Mutations in an antibody Fv modelled against the toxin RelE

The target was the addiction module toxin RelE from Candidatus Kaiserbacteria.

Target sequence: MYSIVSSHRFSRSLKKIQTSGTFSTSAASNFELIVICLKRGQAVLTTRRDHALASDMSAYRECHIKGDLLLVYRRFDSELIIELVDIGTHAQIFG

Starting Fv, numbered sequentially along each chain: VH: EVQLVQSGAEVKKPGESLKISCQAFGYNSNILRFEWIRQMPGQGLEWIGLIRTLISNANYNENFKGQATLSADKSSSTAYLQWSSLKASDTAMYFCARLPIPGLDEPDPDYWGQGTMVTVSS VL: DVVMTQTPLSLPVTPGEPASISCTSGQSLLSSNGYTQLHWYLQKPGQSPKLLIYKASNRASGVPDRFSGSGSGTDFTLKISRVEAEDVGVYFCSQNLDDRVTFGQGTKLEIK

Folding the sequences together gives this model.
Amino acid sequence: MYSIVSSHRFSRSLKKIQTSGTFSTSAASNFELIVICLKRGQAVLTTRRDHALASDMSAYRECHIKGDLLLVYRRFDSELIIELVDIGTHAQIFG
Amino acid sequence: EVQLVQSGAEVKKPGESLKISCQAFGYNSNILRFEWIRQMPGQGLEWIGLIRTLISNANYNENFKGQATLSADKSSSTAYLQWSSLKASDTAMYFCARLPIPGLDEPDPDYWGQGTMVTVSS
Amino acid sequence: DVVMTQTPLSLPVTPGEPASISCTSGQSLLSSNGYTQLHWYLQKPGQSPKLLIYKASNRASGVPDRFSGSGSGTDFTLKISRVEAEDVGVYFCSQNLDDRVTFGQGTKLEIK
Repeated sequence: MYSIVSSHRFSRSLKKIQTSGTFSTSAASNFELIVICLKRGQAVLTTRRDHALASDMSAYRECHIKGDLLLVYRRFDSELIIELVDIGTHAQIFG
Repeated sequence: EVQLVQSGAEVKKPGESLKISCQAFGYNSNILRFEWIRQMPGQGLEWIGLIRTLISNANYNENFKGQATLSADKSSSTAYLQWSSLKASDTAMYFCARLPIPGLDEPDPDYWGQGTMVTVSS
Repeated sequence: DVVMTQTPLSLPVTPGEPASISCTSGQSLLSSNGYTQLHWYLQKPGQSPKLLIYKASNRASGVPDRFSGSGSGTDFTLKISRVEAEDVGVYFCSQNLDDRVTFGQGTKLEIK
């Protein structure tokens, strides 16, 4: 089982989308299921389109929570840690 | 091998508020949600709600909205149930639990706290 | 909320005899991911409830194989092939579709 840790960036981004009211109940449920799969060391469902980020961010992965809402994370297999790095739309994370 | 430990029994007067805690201990005690269930003496189980710890998001039984407030402190793996303006009819055993999560192929084991007896009397 | 109805509410059983408890739901418990979100719990006297059967038919860890669950849609059954003294308690069916939980009224199983 992996331990879950949150970066400061993730925490700030999460608070922003919750405060704006754009983090729906179904998005919350989807997020929870993704995190449970990551804790278990299981493959994220193909419908979440999990993949490594390109180029200089290749150590990071992104997957889709709902619509354009994304989770960016990183795995440390030796330490059994999943770091939640950022959450938001593509524009919010990369813009 | 998670253990849920609840705060101790309480005796209250009508109109007082309640705050009880549930702390997770043990290997893999970083649990993602806590559920709260109450049981009035000699009665069945009533679900109060759940709190998702990573996002501090709660779902409530409609009958308890406005009375119950769920919160969590993920750094201490502790969940809280607050109850405003208690009535004698709120006398019950209050359980915290980790119940099956509906979207999973394979559930984790369920865990239940020992219960917190709350007596509301004049 | 989804109404859960158990029958019977009181179930006296002779030791060694079979027992059966029925649970019906106000709507289908089949989730979009193909799992039936129906669970059974046993609360032994003086104890917290404990999961017995999950997703209609799967025994939780440590549950003897004399316990079995069946059903789909809205109609479900818990069976005990041979009741033992340790099976005394209150049995609850429960649904958690849409991350909202409801319980049946409970069935009190007692030895005659």

All structures and outcomes described here were predicted computationally, and none was verified by experiment.

The first mutant carried heavy-chain Gly103Asn, at a CDR-H3 glycine that only grazed target Leu33. The modelled interaction was essentially unchanged, and the starting Fv remained the parent sequence. The asparagine scarcely reached Leu33 either, and a new contact between heavy-chain Arg52 and target Ala28 brought no evident benefit.

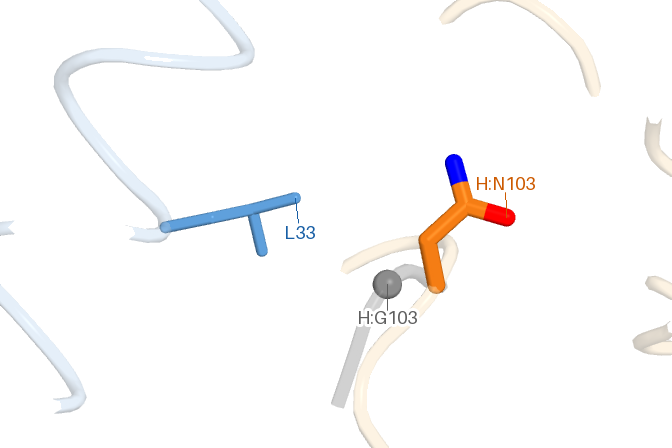
Heavy-chain Gly103Asn beside target Leu33, with the old residue in gray, the new one in orange and the target in blue. Throughout, dashed lines are the polar contacts of just the one model drawn; a bond that most other predictions lack is treated as absent in the text.

Heavy-chain Leu54Thr was combined with Gly103Phe at the same glycine. Leu54, in CDR-H2, had rested against target Phe31 and Val35. The pair was expected to reduce affinity greatly and was discarded. No reliable binding mode emerged. A small polar threonine may have suited the hydrophobic patch poorly, although the bulky phenylalanine could also have contributed.

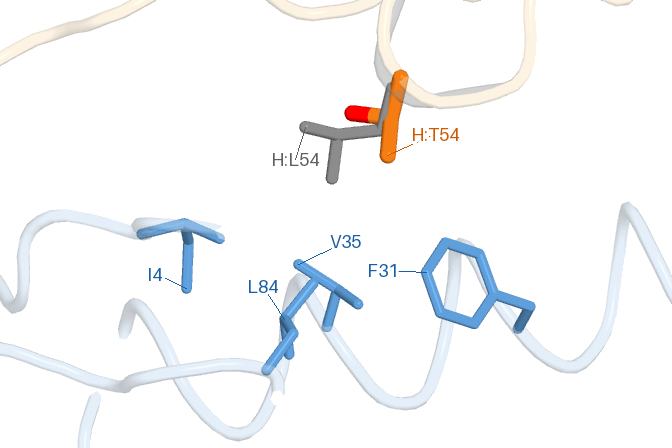
Heavy-chain Leu54Thr, superimposed on the parent pose, with target Ile4, Phe31, Val35 and Leu84.

Heavy-chain Gly103Leu changed only the glycine bordering target Leu33. The modelled interaction became weaker, and the mutation was not kept. The leucine packed against Leu33, while heavy-chain Arg52 lost its hydrogen bond to target Ser29. Accommodating a hydrophobic side chain here may have shifted the fit elsewhere.

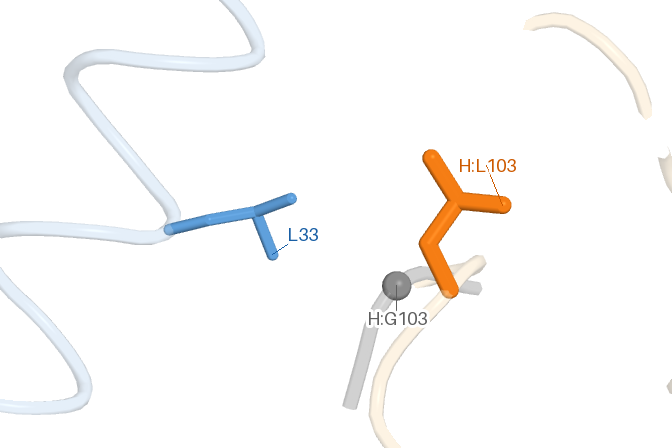
Heavy-chain Gly103Leu with target Leu33.

The next mutant paired heavy-chain Arg33Tyr in CDR-H1 with Leu104Glu in CDR-H3. Arg33 had formed a salt bridge with target Glu32, and Leu104 had covered target Leu33 and Ile36. The modelled interface deteriorated, so the parent sequence stood. Tyr33 only brushed target Glu32 and Ile36, whereas Glu104 formed a salt bridge with target Arg40, and light-chain Asp99 no longer lay near the like-charged Glu32. These changes apparently did not make up for the original salt bridge and hydrophobic packing.

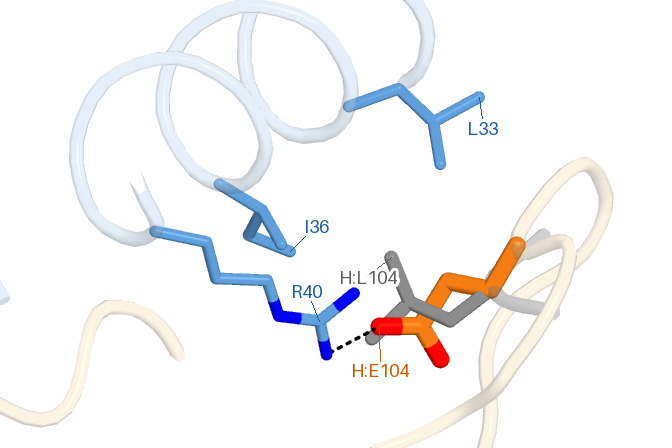
Heavy-chain Leu104Glu with target Leu33, Ile36 and Arg40.

Heavy-chain Leu32Lys and Ile55Gly were introduced together. Leu32, in CDR-H1, had touched target Val35, Ile36 and Lys39. Ile55, in CDR-H2, had sat among target Leu14, Phe23, Ala28 and Phe31, with a backbone hydrogen bond to Gln18. The combination was expected to hurt severely and was dropped. The Fv could not be placed with confidence, plausibly because glycine left a hydrophobic pocket empty while lysine brought a positive charge near target Lys39.

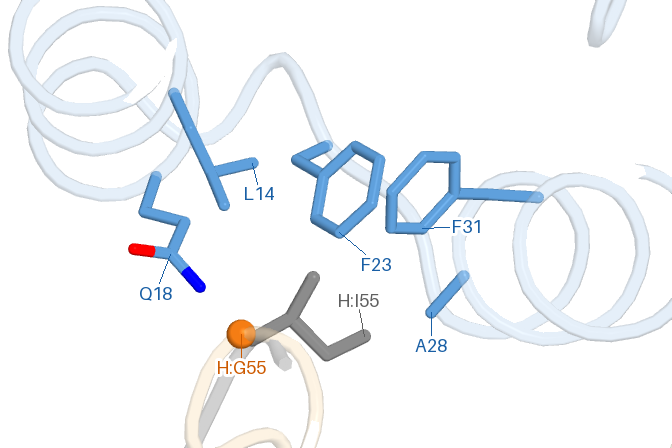
Heavy-chain Ile55Gly with target Leu14, Gln18, Phe23, Ala28 and Phe31.

Heavy-chain Leu54Pro was tested with light-chain Asp99Asn in CDR-L3. The leucine had contacted target Phe31 and Val35, and the aspartate had hydrogen-bonded to target Ser29 close to the acidic Glu32. The modelled interaction weakened, and neither mutation was retained. Asn99 kept the hydrogen bond without the charge repulsion, but Pro54 exchanged the leucine's packing for a backbone hydrogen bond to target Gln18. CDR-H1 contacts also shifted: heavy-chain Asn30 met target Ile4 and heavy-chain Ile31 met target Phe31 and Glu32, while heavy-chain Asn28 left target Met1 and heavy-chain Leu32 left target Val35 and Ile36. The proline seemed the likelier cause, though it was not tested alone.

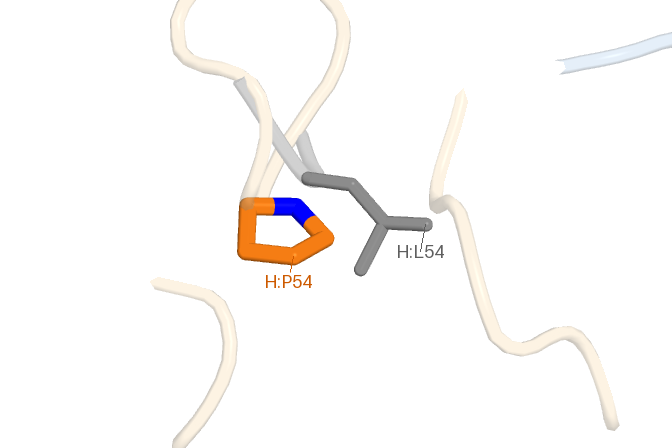
Heavy-chain Leu54Pro, with the parent Fv superimposed on the mutant pose and no target residue near enough to be drawn.

Heavy-chain Leu32Val shortened the side chain lying against target Val35, Ile36 and Lys39. Predicted affinity stayed about the same, and the parent sequence was kept. The valine contacted target Glu32 and Ile36, suggesting that a smaller hydrophobic residue could serve on this face of the helix.

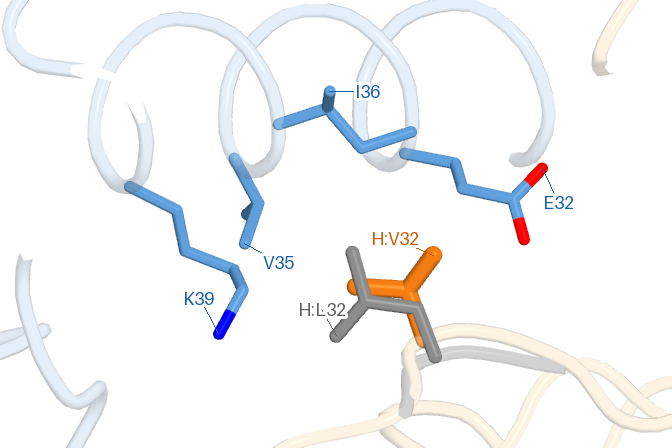
Heavy-chain Leu32Val with target Glu32, Val35, Ile36 and Lys39.

Heavy-chain Arg33Asn replaced an arginine that had been salt-bridged to target Glu32. This mutation was expected to reduce affinity and was set aside. The asparagine touched Glu32 and hydrogen-bonded to it, and heavy-chain Arg52 gained contact with target Ala28. A neutral hydrogen bond was apparently a poor substitute for charge pairing with this glutamate.

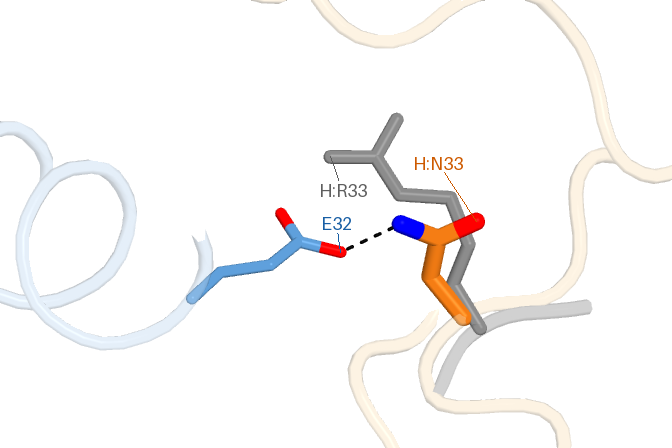
Heavy-chain Arg33Asn with target Glu32.

Another mutant combined heavy-chain Leu32Arg, Arg52Asp, Leu54Val and Glu106Ile. The leucines had packed along the target helix around Val35. Arg52, in CDR-H2, had made a salt bridge with target Glu32 and a hydrogen bond to target Ser29, and Glu106, in CDR-H3, had made a backbone hydrogen bond to target Arg40. The modelled interface deteriorated sharply, and the set was rejected. No dependable pose was obtained. Placing aspartate opposite Glu32 was a plausible source of repulsion, but the individual effects could not be separated.

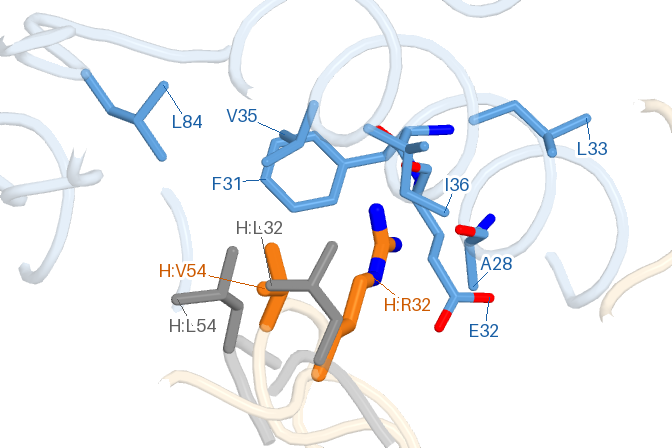
Heavy-chain Leu32Arg and Leu54Val, superimposed on the parent pose, with target Ala28, Phe31, Glu32, Leu33, Val35, Ile36 and Leu84.

Heavy-chain Asn57Gln lengthened a CDR-H2 residue that had only just reached target Ala28. The modelled interaction became stronger, and this mutant became the parent sequence. Both Gln57 and heavy-chain Arg52 now packed against Ala28. The extra methylene probably let the side chain close a gap while remaining neutral and polar.

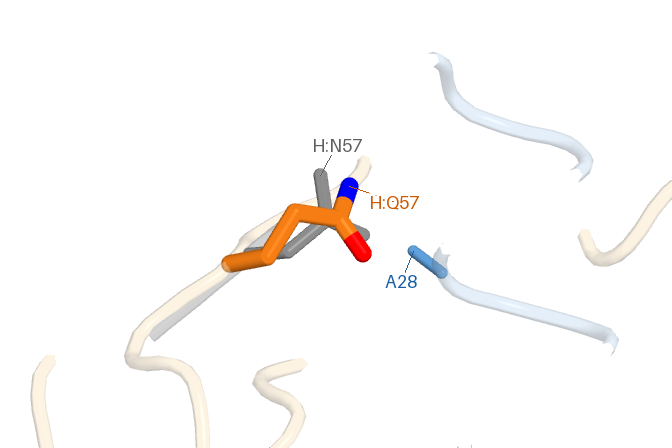
Heavy-chain Asn57Gln with target Ala28.

Heavy-chain Leu54Arg, Ile55Phe, Pro102Asp and Leu104Phe were then made together. In the new parent sequence, Leu54 touched target Ile4 as well as Phe31 and Val35, and Ile55 occupied its hydrophobic pocket. In CDR-H3, Pro102 skimmed target Leu33, and Leu104 lay on target Leu33 and Ile36. The mutations were expected to hurt greatly and were not carried forward. The complex had no well-defined arrangement. New charges and larger rings may have been incompatible with these largely nonpolar sites, but no single mutation could be blamed.

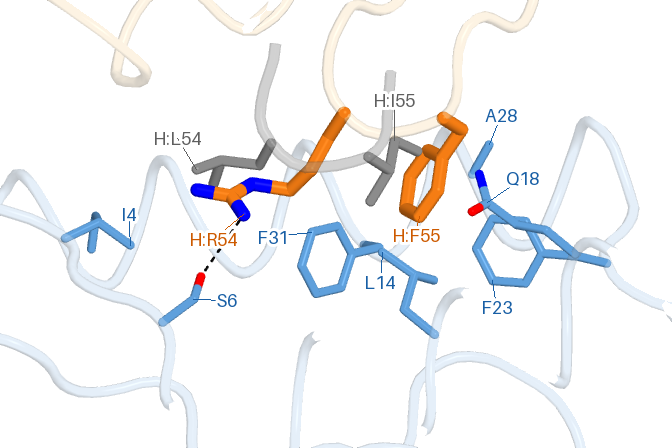
Heavy-chain Ile55Phe and Leu54Arg with target Ile4, Ser6, Leu14, Gln18, Phe23, Ala28 and Phe31.

Heavy-chain Asn28Tyr in CDR-H1 was paired with Asp108Glu in CDR-H3. In this parent sequence, Asn28 hydrogen-bonded to target Lys39, and Asp108 formed a salt bridge with target Arg40. The modelled interface was of similar quality, and the pair was not adopted. Tyr28 had no consistent partner, while Glu108 preserved the salt bridge and also packed against Arg40, and heavy-chain Asn30 packed against Lys39. The gains and losses may have cancelled.

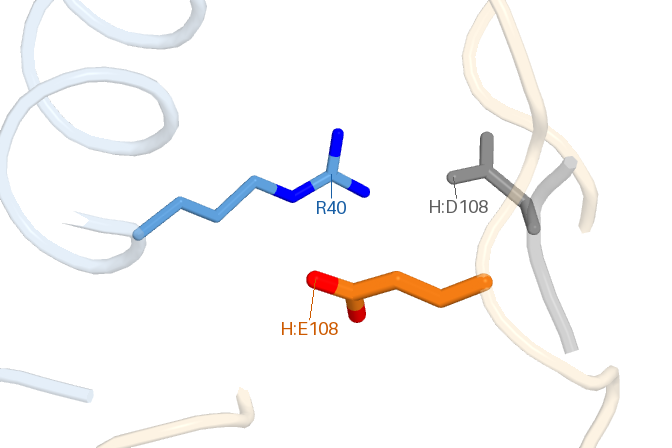
Heavy-chain Asp108Glu with target Arg40.

Heavy-chain Leu54Arg was next combined with Ile55Leu. Leu54 had contacted target Ile4, Phe31 and Val35, and Ile55 had contacted target Leu14, Gln18, Phe23, Ala28 and Phe31. The modelled interaction became much weaker, leaving the parent sequence in place. Leu55 reproduced the isoleucine's contacts. Arg54 touched Ile4 and hydrogen-bonded to its backbone but lost Phe31 and Val35, which pointed to a charged residue on the hydrophobic patch as the likelier cause.

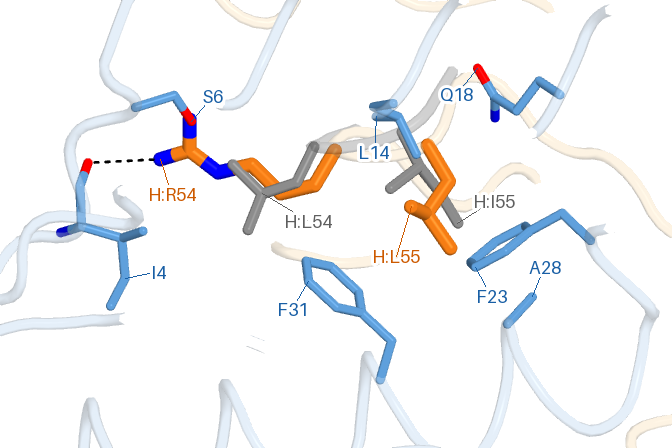
Heavy-chain Ile55Leu and Leu54Arg with target Ile4, Ser6, Leu14, Gln18, Phe23, Ala28 and Phe31.

Heavy-chain Leu32Tyr put an aromatic ring where leucine had met target Val35, Ile36 and Lys39. It was expected neither to help nor to hurt appreciably and was not retained. The tyrosine kept Ile36 and Lys39 but not Val35, and heavy-chain Asn30 lost its backbone hydrogen bond to Lys39. As with valine, the position appeared to tolerate a change in size while packing on Ile36 persisted.

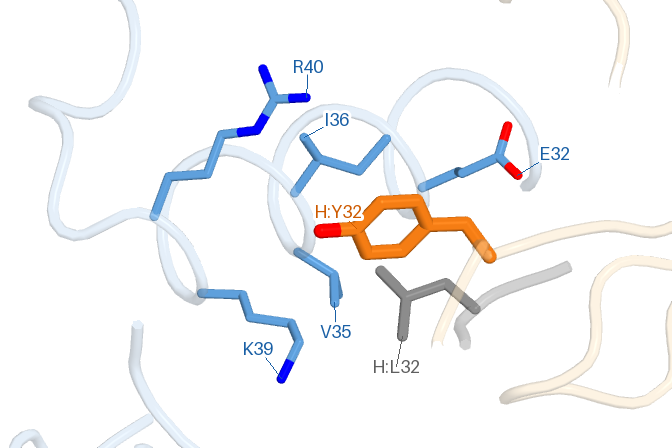
Heavy-chain Leu32Tyr with target Glu32, Val35, Ile36, Lys39 and Arg40.

Heavy-chain Ile101Val and Glu106Arg were introduced together in CDR-H3. Ile101 had leaned on target Ile36, and in this parent sequence Glu106 formed a salt bridge with target Arg40. The pair was expected to enhance affinity and joined Asn57Gln in the parent sequence. Val101 still touched Ile36, and Arg106 made a backbone hydrogen bond to Arg40 in place of the salt bridge. These contacts did not explain the gain, which could not be assigned to either mutation.

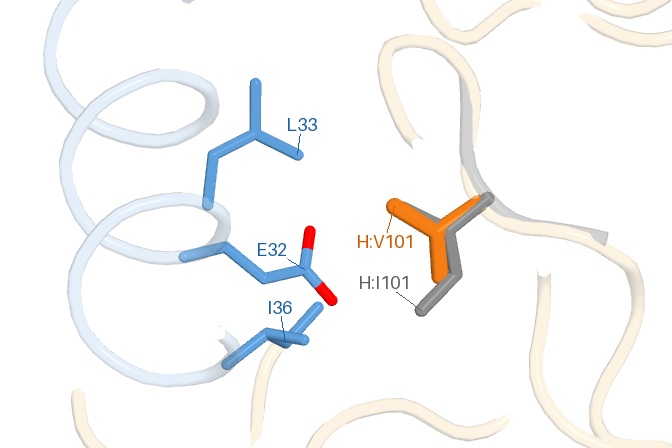
Heavy-chain Ile101Val with target Glu32, Leu33 and Ile36.

A further mutant carried heavy-chain Leu32Val, Thr53Pro, Ile55Leu and Gly103Asn. Leu32 had packed against target Val35, Ile36 and Lys39, while Thr53, in CDR-H2, had no stable target contact. Ile55 had filled its pocket, and Gly103 had grazed target Leu33. The modelled interface improved, and all four mutations were kept. Val32 touched target Glu32, Ile36 and Lys39, Leu55 preserved the pocket contacts, Pro53 still lacked a partner, and Asn103 remained marginal. Heavy-chain Asn28 gained contact with target Met1 and heavy-chain Asn30 hydrogen-bonded to the backbone of target Ile4, while heavy-chain Arg52 stopped packing against target Ser29. Leu32Val and Gly103Asn had each been neutral in the starting Fv, so loop stiffening by proline or a better fit of Leu55 was plausible, as was a joint effect.

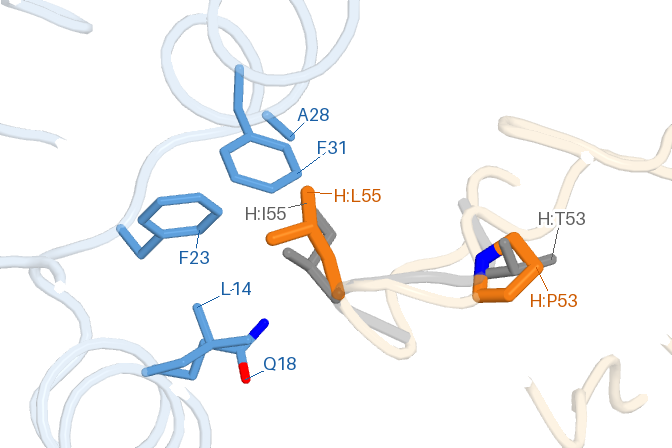
Heavy-chain Ile55Leu and Thr53Pro with target Leu14, Gln18, Phe23, Ala28 and Phe31.

This last mutant was the best overall, with a confidently modelled interface and a predicted interaction far stronger than that of the starting Fv. It carried heavy-chain Leu32Val, Thr53Pro, Ile55Leu, Asn57Gln, Ile101Val, Gly103Asn and Glu106Arg, with the light chain unchanged.

Final Fv: VH: EVQLVQSGAEVKKPGESLKISCQAFGYNSNIVRFEWIRQMPGQGLEWIGLIRPLLSQANYNENFKGQATLSADKSSSTAYLQWSSLKASDTAMYFCARLPVPNLDRPDPDYWGQGTMVTVSS VL: DVVMTQTPLSLPVTPGEPASISCTSGQSLLSSNGYTQLHWYLQKPGQSPKLLIYKASNRASGVPDRFSGSGSGTDFTLKISRVEAEDVGVYFCSQNLDDRVTFGQGTKLEIK

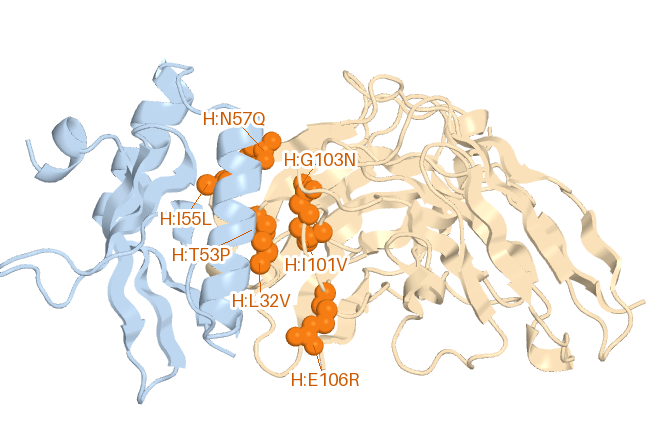
The final complex, with the target in pale blue, the Fv in pale orange and side chains that differ from the start as orange spheres.

Overall, the predictions favored aliphatic side chains on the hydrophobic surface of RelE. In the heavy chain, these were leucine at position 54 against target Ile4, Phe31 and Val35, and leucine or isoleucine at 55 in the pocket formed by target Leu14, Phe23, Ala28 and Phe31. Target Ile36 was covered by heavy-chain Leu104, valine or isoleucine at 101, and the more permissive position 32, which accepted leucine, valine or tyrosine.

Around this core, the predictions favored heavy-chain Arg33 and Arg52 opposite target Glu32, an acidic residue at heavy-chain 108 opposite target Arg40, and heavy-chain Gln57 against target Ala28, with light-chain Asp99 hydrogen-bonding to target Ser29. Heavy-chain Pro53 and Arg106 were supported only as parts of combinations. The predictions disfavored removing the charge at heavy-chain 33 or placing leucine at 103, where glycine or asparagine sufficed. Every mutant that replaced heavy-chain Leu54, put a charge at 32 or 104, reversed the charge at 52, or placed glycine or phenylalanine at 55 also fared worse, although each of those mutations was tested alongside others.